The binder covered a mostly hydrophobic surface on a nucleotide-binding universal stress protein of the UspA family, from Pseudomonadota. A strand near the target's C-terminus ran through this patch, with helices and loops on either side. All structures and changes in binding described here were predicted by computation, and none was measured.

Target sequence: MFRNILLPVNLTEGPHSPRALEAALEYARRDGAHLYVLEVLPDYGLPVVASFFPPEARAAAVRETEQQLADFVRRHVPEGVAVTAVVREGRPYEQILEEAGRHRIDLIVIPSRHMGTMEGFLLGSTAEKVVRHARCSVLVVRD

Starting binder, a 65-residue minibinder: MTEAERALLEEIYRRFPGERPLLEAARAKGVRVIPSRDPRYPDTYILRIYPPDGSEPPNLTLYLL

Backbone model:
């Protein structure tokens, strides 16, 4: 049913969402889908943030993130699941949607909540924007 | 689940038959699956999936296109 599944992660800001990973793996096993694990290094679309880091430092950060993501995939994705790890820079929701187009993703699996002081159970801004703008199915996982 | 919701769930299962085995197994364990249409996008179905203990909000929400 689903052939290409996208799982955004944010390993640099804290622990991964174990429930979102488990859900993505369950669908990947069910359908024999290819799993794409995406980490976005946020620059929040602000040129001033990007300008604080020389190109060499940005490249080193990307390489370190790629290594962390490769290690994560090795530890958590079973060998029977076809998987590709990807690192991008930019606004998370924009990069998620752009990556979904690159790989013809038909399911995005995304966690619904960031840490905060609000008592409401609102979608985080990234998840809300993805649901609003995605051209494929989206599974929102609350952790 | 209302009769209308039950009919909508069967419609979703006809269009997305891969969802039936997984979701019916979950429902047999007490998981609630509440279907609706997205009011903004009438071709989009929403499945809100709640744990057996009845807690809110749903722990999974599936937007099917």
């Amino acid at each position: 049913m689903f052939r290409n599944i996208l799982l955004p992660v944010n390993l640099t800001e804290g622990p991964h969402s174990p429930r979102a990973l488990e859900a993505a793996l369950e669908y990947a096993r069910r359908d024999g889908a290819h799993l794409y694990v995406l980490e976005v290094l946020p620059d929040y679309g602000l040129p001033v943030v990007a300008s604080f880091f020389p190109p060499e430092a940005r490249a080193a950060a990307v390489r370190e993130t790629e290594q962390q993501l490769a290690d994560f995939v090795r530890r958590h994705v079973p060998e029977g699941v076809a998987v590709t790890a990807v690192v991008r820079e930019g606004r998370p929701y924009e990069q998620i949607l752009e990556e979904a187009g690159r790989h013809r993703i038909d399911l995005i699996v995304i966690p619904s909540r960031h840490m905060g002081t609000m008592e409401g159970f609102l979608l985080g801004s990234t998840a809300e924007k993805v649901v609003r703008h995605a051209r494929c199915s989206v599974l929102v996982v609350r952790d | 689940m209302t009769e209308a919701e039950r009919a909508l769930l069967e419609e979703i299962y006809r269009r997305f038959p891969g969802e039936r085995p997984l979701l019916e197994a979950a429902r047999a364990k007490g998981v609630r699956v509440i279907p609706s249409r997205d009011p903004r996008y009438p071709d989009t179905y929403i499945l809100r999936i709640y744990p057996p203990d009845g807690s809110e909000p749903p722990n999974l929400t599936l937007y099917l296109l």

The binder laid its third strand alongside the target's strand, with Asn59, Thr61 and Tyr63 making backbone hydrogen bonds to target Arg142, Val140 and Val138. Binder Leu60 and Leu62 rested on target Leu139. From the binder's second helix, Glu19 reached target Tyr27 and Arg30. Each step was compared with the parent sequence, the best design up to that point.

The first step swapped binder Ile34 to Val and made no real difference in silico, so the parent sequence stayed. This position lay in the first strand, and neither side chain had a steady contact with the target.

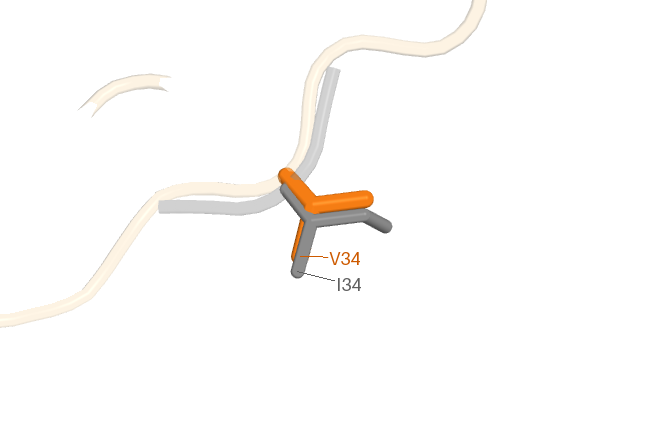
Binder Ile34 to Val, with no target residue near enough to draw; close-ups show the old side chain in gray, the new in orange and target residues in blue. The close-ups each come from a single predicted structure, whose polar contacts are dashed; the description keeps to bonds found in a majority of the models.

Swapping binder Phe16 to Lys together with Leu60 to Arg underperformed badly in silico. Phe16, in a loop, had made no lasting contact, whereas Leu60 had sat against target Leu139 and Val141. The variant could not be placed reliably on the target. A charge on that hydrophobic patch was a plausible cause, although the two swaps were not separated.

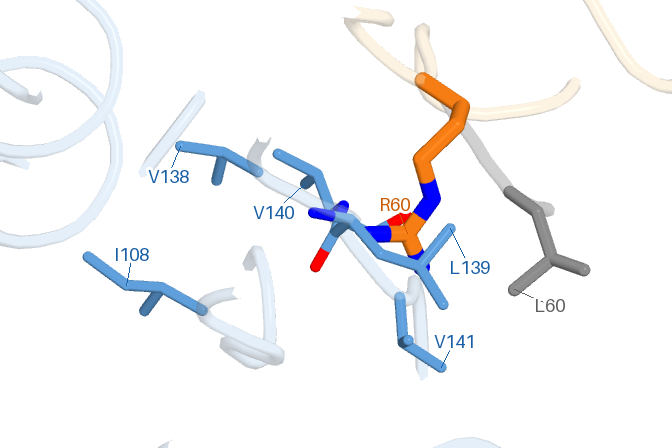
Binder Leu60 to Arg, overlaid on the parent's pose near target Leu139, Val140 and Val141.

Binder Leu62 to Ile fell far short of the parent sequence in silico. The leucine had touched target Leu139, and with its isomer no convincing complex emerged. Isoleucine branches closer to the backbone, which may have fitted poorly here, but the contacts did not explain so large a loss.

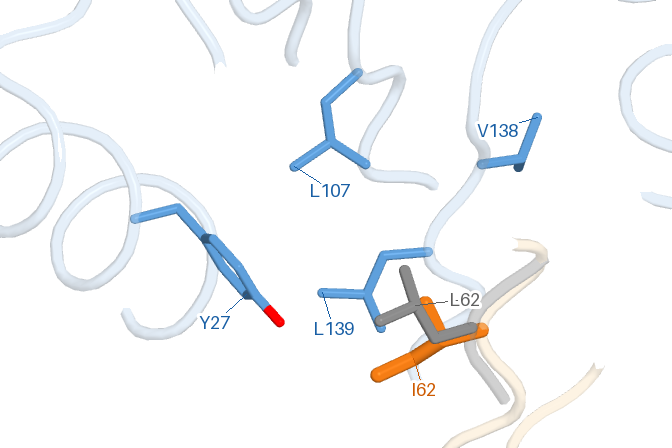
Binder Leu62 to Ile, overlaid on the parent's pose near target Tyr27, Leu107 and Leu139.

In the second helix, binder Leu22 to Tyr outperformed in silico and became the parent sequence. Leucine had only grazed target Glu26, Tyr27 and Arg30. Tyrosine lay against Arg30 and hydrogen-bonded to its backbone, so the larger side chain probably closed a gap. The gain came despite the loss of hydrogen bonds from binder Gly18 to target Arg30 and from binder Glu19 to target Tyr27.

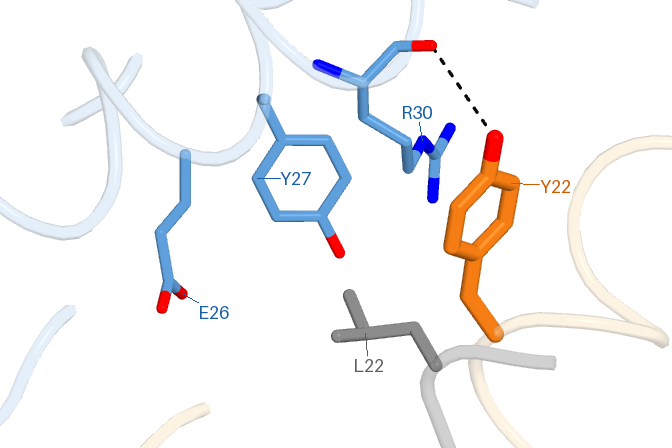
Binder Leu22 to Tyr beside target Glu26, Tyr27 and Arg30.

Next came binder Pro58 to Trp with Leu62 to Met, a pair that heavily underperformed in silico. Pro58, in the loop before the third strand, had brushed target Arg142, and Leu62 had met target Leu139. The prediction no longer settled on a pose. Replacing the rigid proline might have disturbed the entry to the strand, but the methionine could also have been responsible.

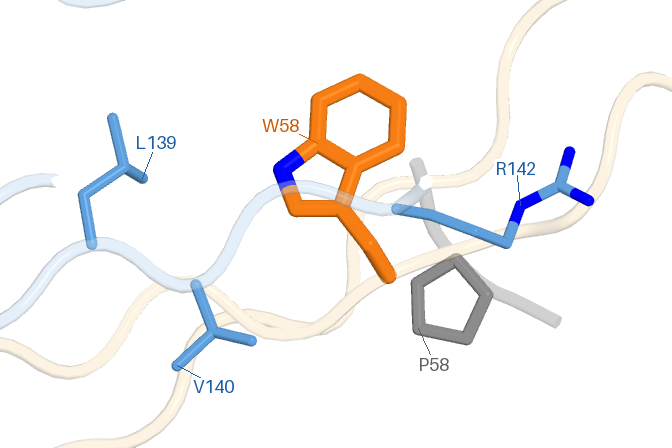
Binder Pro58 to Trp, overlaid on the parent's pose near target Leu139, Val140 and Arg142.

The step combining binder Glu19 to Tyr with Tyr41 to Asp also underperformed by a wide margin in silico. Glu19 had formed a salt bridge with target Arg30, while Tyr41, in a loop, had just reached target Arg132. Aspartate might have paired with that arginine, but no dependable pose was found. Losing the existing salt bridge was one possible reason.

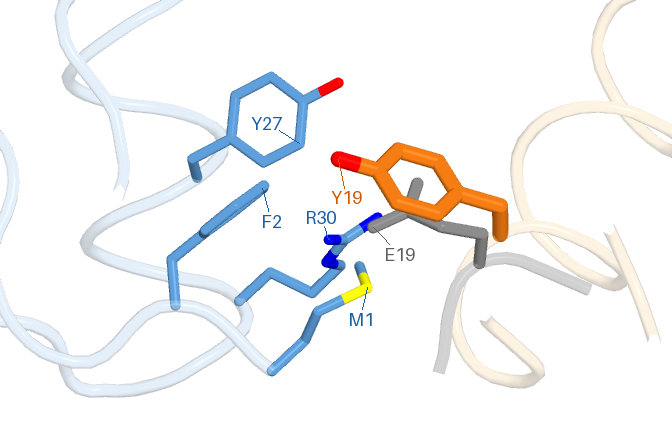
Binder Glu19 to Tyr with target Met1, Phe2, Tyr27 and Arg30.

With binder Tyr63 to Asp, the design underperformed severely in silico. The tyrosine had covered target Val131, Val138 and Val140. The aspartate appeared in a different pose, forming a salt bridge with target Arg91 and touching Pro92. A small carboxylate is a poor partner for a cluster of valines, which probably explained why the original site was abandoned.

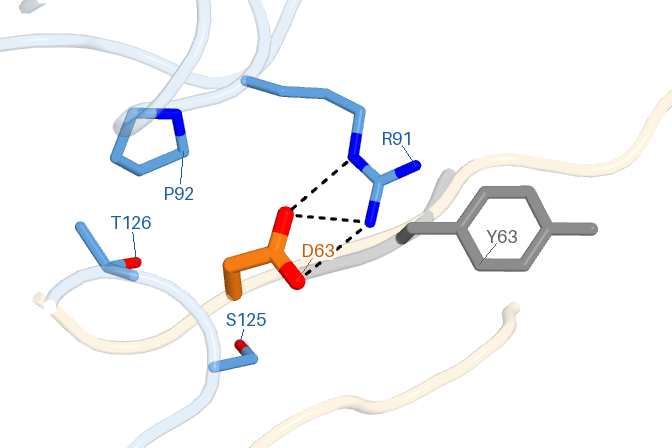
Binder Tyr63 to Asp near target Arg91 and Pro92, with the old binder overlaid on the new pose.

Binder Glu19 to Ile, made alone, markedly underperformed in silico. The salt bridge to target Arg30 gave way to contact with target Met1. Binder Phe16 also met Met1 and binder Tyr22 gained target Tyr27, but binder Tyr63 lost its packing against target Val138. The added hydrophobic contacts apparently could not replace the charge pair.

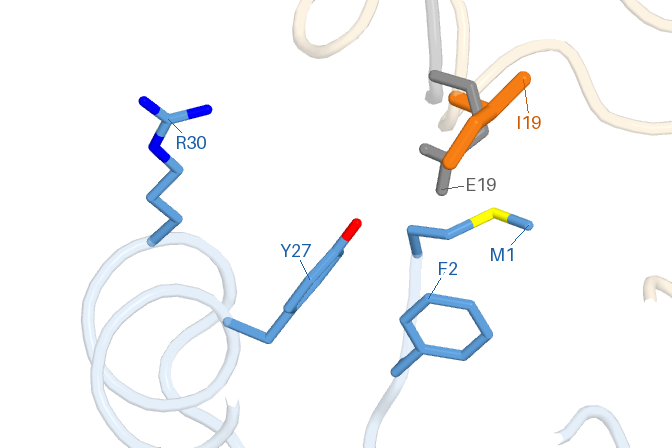
Binder Glu19 to Ile among target Met1, Phe2, Tyr27 and Arg30.

Changing binder Tyr22 to Phe left the design level in silico, and the tyrosine was kept. Phenylalanine could not make the hydrogen bond to the backbone of target Arg30, but it spread across target Glu26, Tyr27 and Arg30. This suggested that the ring supplied most of the advantage over leucine.

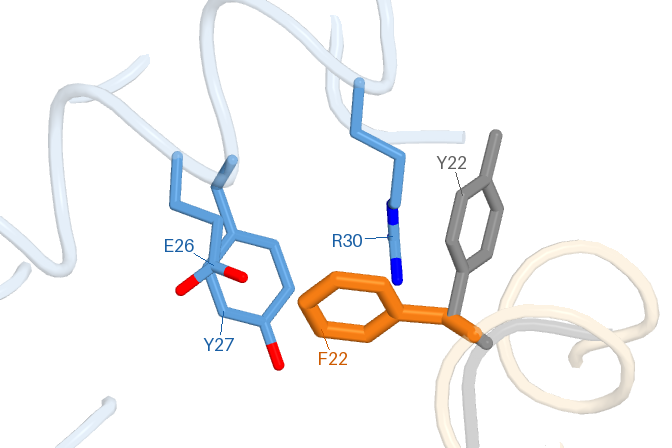
Binder Tyr22 to Phe against target Glu26, Tyr27 and Arg30.

Binder Leu62 to Phe roughly matched the parent sequence in silico and was not adopted. The ring reached beyond target Leu139 to Phe2, Tyr27 and Leu107, while binder Tyr22 picked up target Tyr27 and Glu26, hydrogen-bonding to the latter. There was evidently room for a larger side chain, though the contacts did not show why filling it brought no gain.

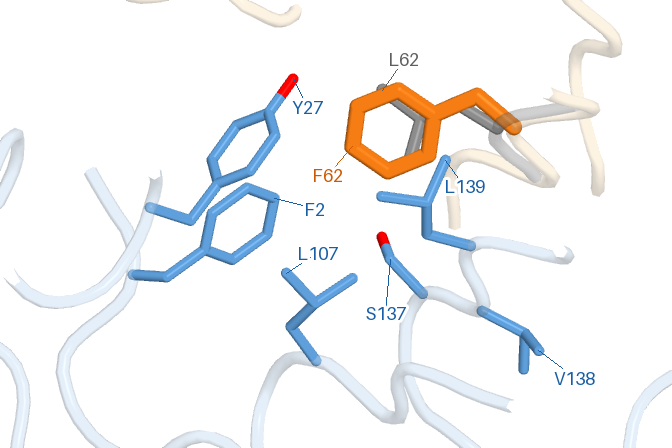
Binder Leu62 to Phe among target Phe2, Tyr27, Leu107 and Leu139.

At the binder's C-terminus, Leu65 to Glu underperformed sharply in silico. Leucine had leaned on target Arg135 and Cys136. Glutamate kept Cys136 and the backbone hydrogen bond to target Ser137, but lost Arg135 and formed no salt bridge with it. Binder Tyr63 also stopped packing against target Val138. The arginine seemed to serve here as a surface to lie against, more than as a charge.

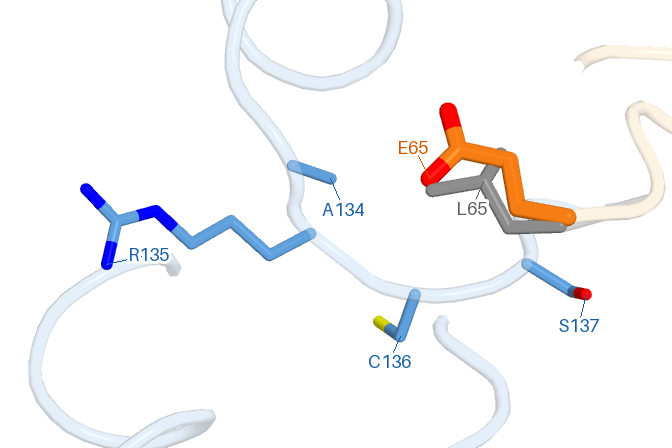
Binder Leu65 to Glu near target Arg135, Cys136 and Ser137.

Swapping binder Tyr63 to Phe outperformed in silico, giving a new parent sequence that also carried Tyr22. The ring still covered target Val131, Val138 and Val140, and the backbone pairing with Val138 held. Since the contacts were unchanged, the reason could only be inferred: the valines probably favored a ring with no polar hydroxyl to accommodate.

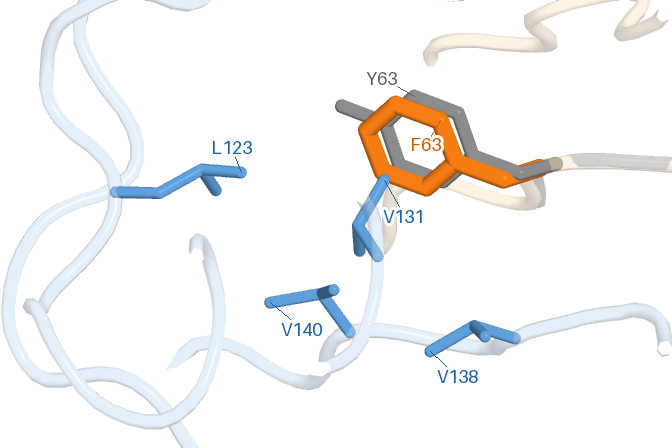
Binder Tyr63 to Phe with target Leu123, Val131, Val138 and Val140.

Binder Leu60 to Tyr came out about even in silico, so leucine remained. Both side chains rested on target Leu139 and Val141. The position tolerated an aromatic ring, but the extra bulk found no new partner.

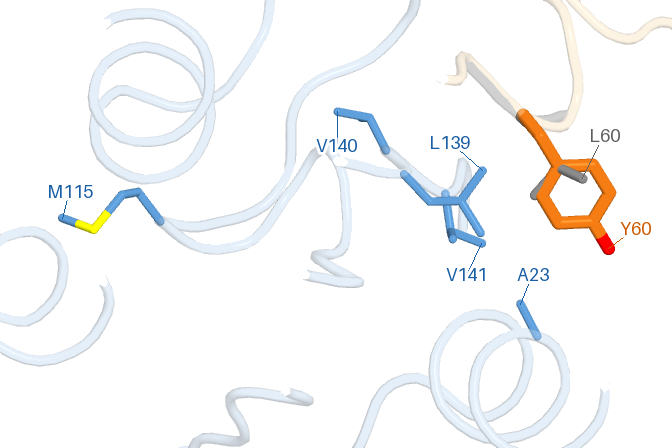
Binder Leu60 to Tyr near target Ala23, Leu139 and Val141.

The design with binder Leu65 to Ile underperformed in silico. Like glutamate, isoleucine kept target Cys136 and the hydrogen bond to Ser137 while losing Arg135. Elsewhere, binder Tyr22 lost its bond to the backbone of target Arg30, and binder Tyr41 came off target Arg132. Staying hydrophobic may have softened the loss, but leucine's shape appeared to matter too.

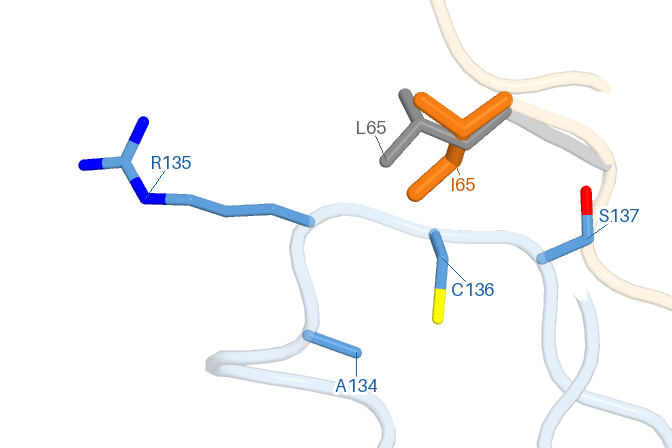
Binder Leu65 to Ile near target Arg135, Cys136 and Ser137.

In the middle of the third strand, binder Thr61 to Ile greatly underperformed in silico. Threonine's backbone had paired with target Val140. The binder now shifted, so that Ile61 paired with target Val87 and touched both it and Glu66. Binder Tyr22 again lost its hydrogen bond to target Arg30, and binder Tyr41 its contact with target Arg132. Isoleucine generally suits a strand, and the contacts gave no clear reason for the move.

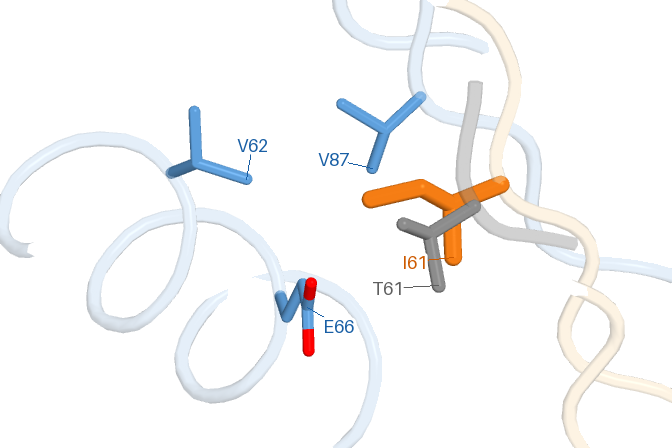
Binder Thr61 to Ile near target Val62, Glu66 and Val87, with the old binder overlaid on the new pose.

Together, binder Pro58 to Phe and Leu60 to Phe underperformed drastically in silico. In this parent sequence, Pro58 touched target Met115 and made a backbone hydrogen bond to Arg142, while Leu60 lay on target Leu139 and Val141. The variant had no trustworthy pose. Because position 60 had accepted tyrosine, suspicion fell more on the loss of proline, though that swap was never tested alone.

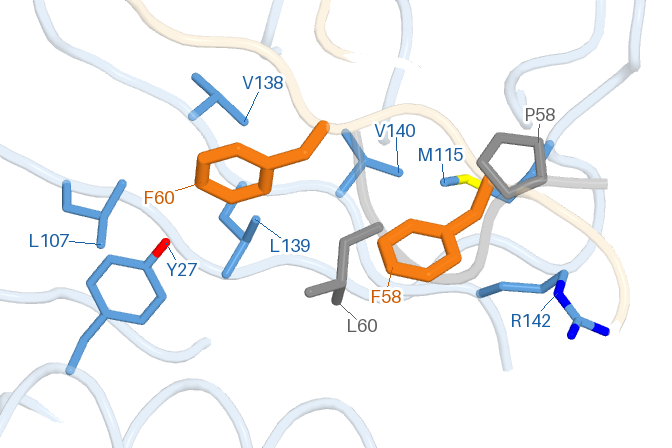
Binder Pro58 to Phe and Leu60 to Phe, overlaid on the parent's pose near target Met115, Leu139 and Arg142.

Binder Tyr41 to Val underperformed the parent sequence in silico. By now the tyrosine was lying against target Val131 and Arg132, whereas valine kept no steady contact. It was probably too short to span the distance from its loop.

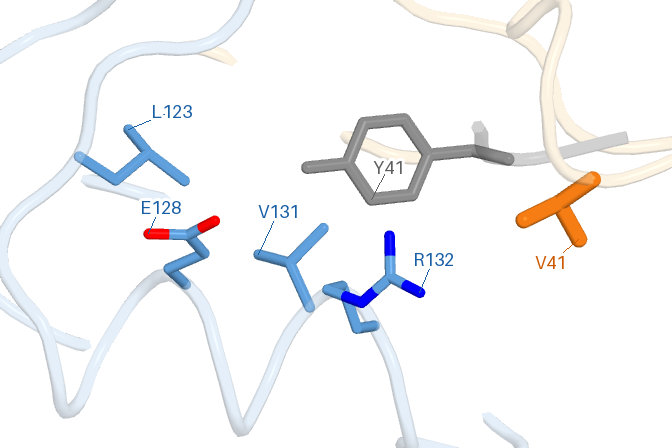
Binder Tyr41 to Val with target Leu123, Glu128, Val131 and Arg132.

Combining binder Leu60 to Tyr with Thr61 to Ile outperformed in silico, and both swaps entered the parent sequence. Tyr60 kept target Leu139 and Val141 and added target Arg19. Ile61 preserved the backbone pairing with target Val140 and gained side-chain contact with Met115 and Phe121. Binder Tyr41, Ile46 and Arg48 also gathered around target Phe121, although binder Tyr22 lost its bond to the Arg30 backbone. Alone, one swap had been neutral and the other very damaging, so the gain belonged to the pair. Tyrosine may have held the strand in a register where isoleucine could complete a hydrophobic cluster.

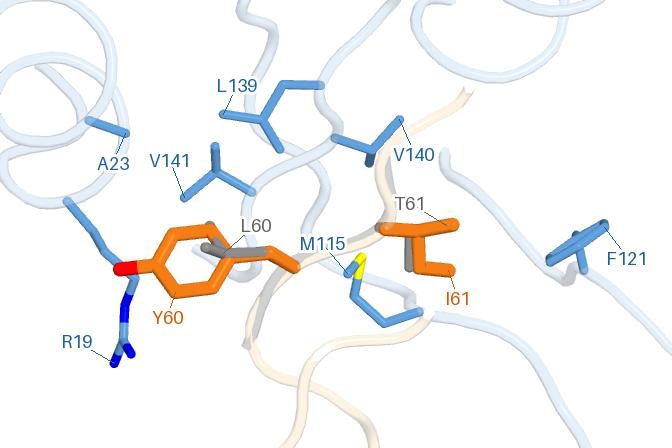
Binder Leu60 to Tyr and Thr61 to Ile among target Arg19, Met115, Phe121, Leu139 and Val141.

Binder Gly18 to Ile with Tyr41 to Leu underperformed badly in silico, and neither was kept. Gly18, in the second helix, had lightly touched target Arg30, and Tyr41 had contacted target Phe121, Val131 and Arg132. No reliable complex was predicted. Losing the ring could have cost contacts, as with valine, but added bulk at the glycine could also have interfered.

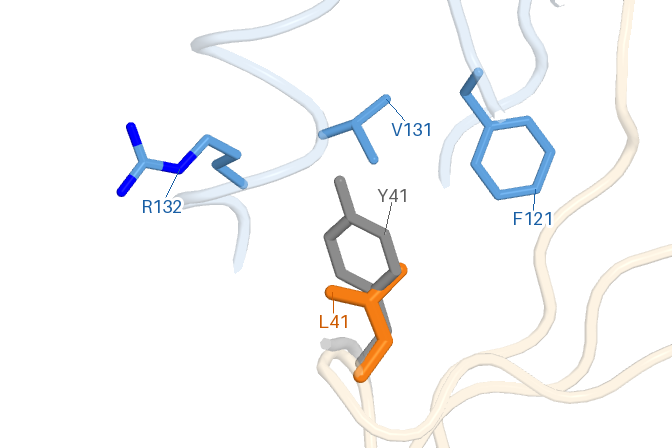
Binder Tyr41 to Leu, overlaid on the parent's pose near target Phe121, Val131 and Arg132.

The best design overall carried Leu22 to Tyr, Leu60 to Tyr, Thr61 to Ile and Tyr63 to Phe. It far outperformed the starting binder in silico, and its interface was predicted with confidence.

Final sequence: MTEAERALLEEIYRRFPGERPYLEAARAKGVRVIPSRDPRYPDTYILRIYPPDGSEPPNYILFLL

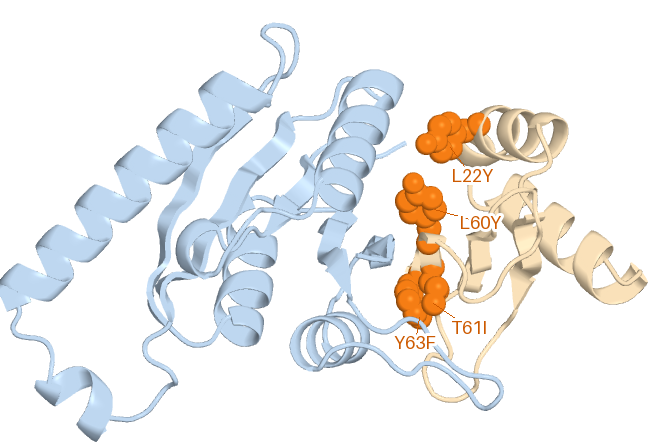
The final complex, with the target in pale blue, the binder in pale orange and the side chains that differ from the start as orange spheres.

For this target, the predictions favored a binder strand paired through positions 59, 61 and 63 with the backbone of target Arg142, Val140 and Val138, and dressed with largely hydrophobic side chains. Phenylalanine was preferred at binder position 63, over the target's valines. Tyr60 and Ile61 were favored as a pair, the first reaching target Arg19, Leu139 and Val141 and the second Met115 and Phe121. Position 62 took leucine or phenylalanine against target Leu139, and position 65 did best with leucine against target Arg135 and Cys136.

Around that strand, the predictions favored an acidic side chain at binder position 19 for target Arg30, an aromatic ring at 22 against the same target helix, and tyrosine at 41 over target Phe121, Val131 and Arg132. They argued against acidic residues at binder positions 63 and 65, isoleucine at 19, 62 or 65, a short side chain at 41, and Ile61 without Tyr60. Arginine at 60 and replacements for Gly18 or Pro58 also looked risky, though each was seen only alongside another swap.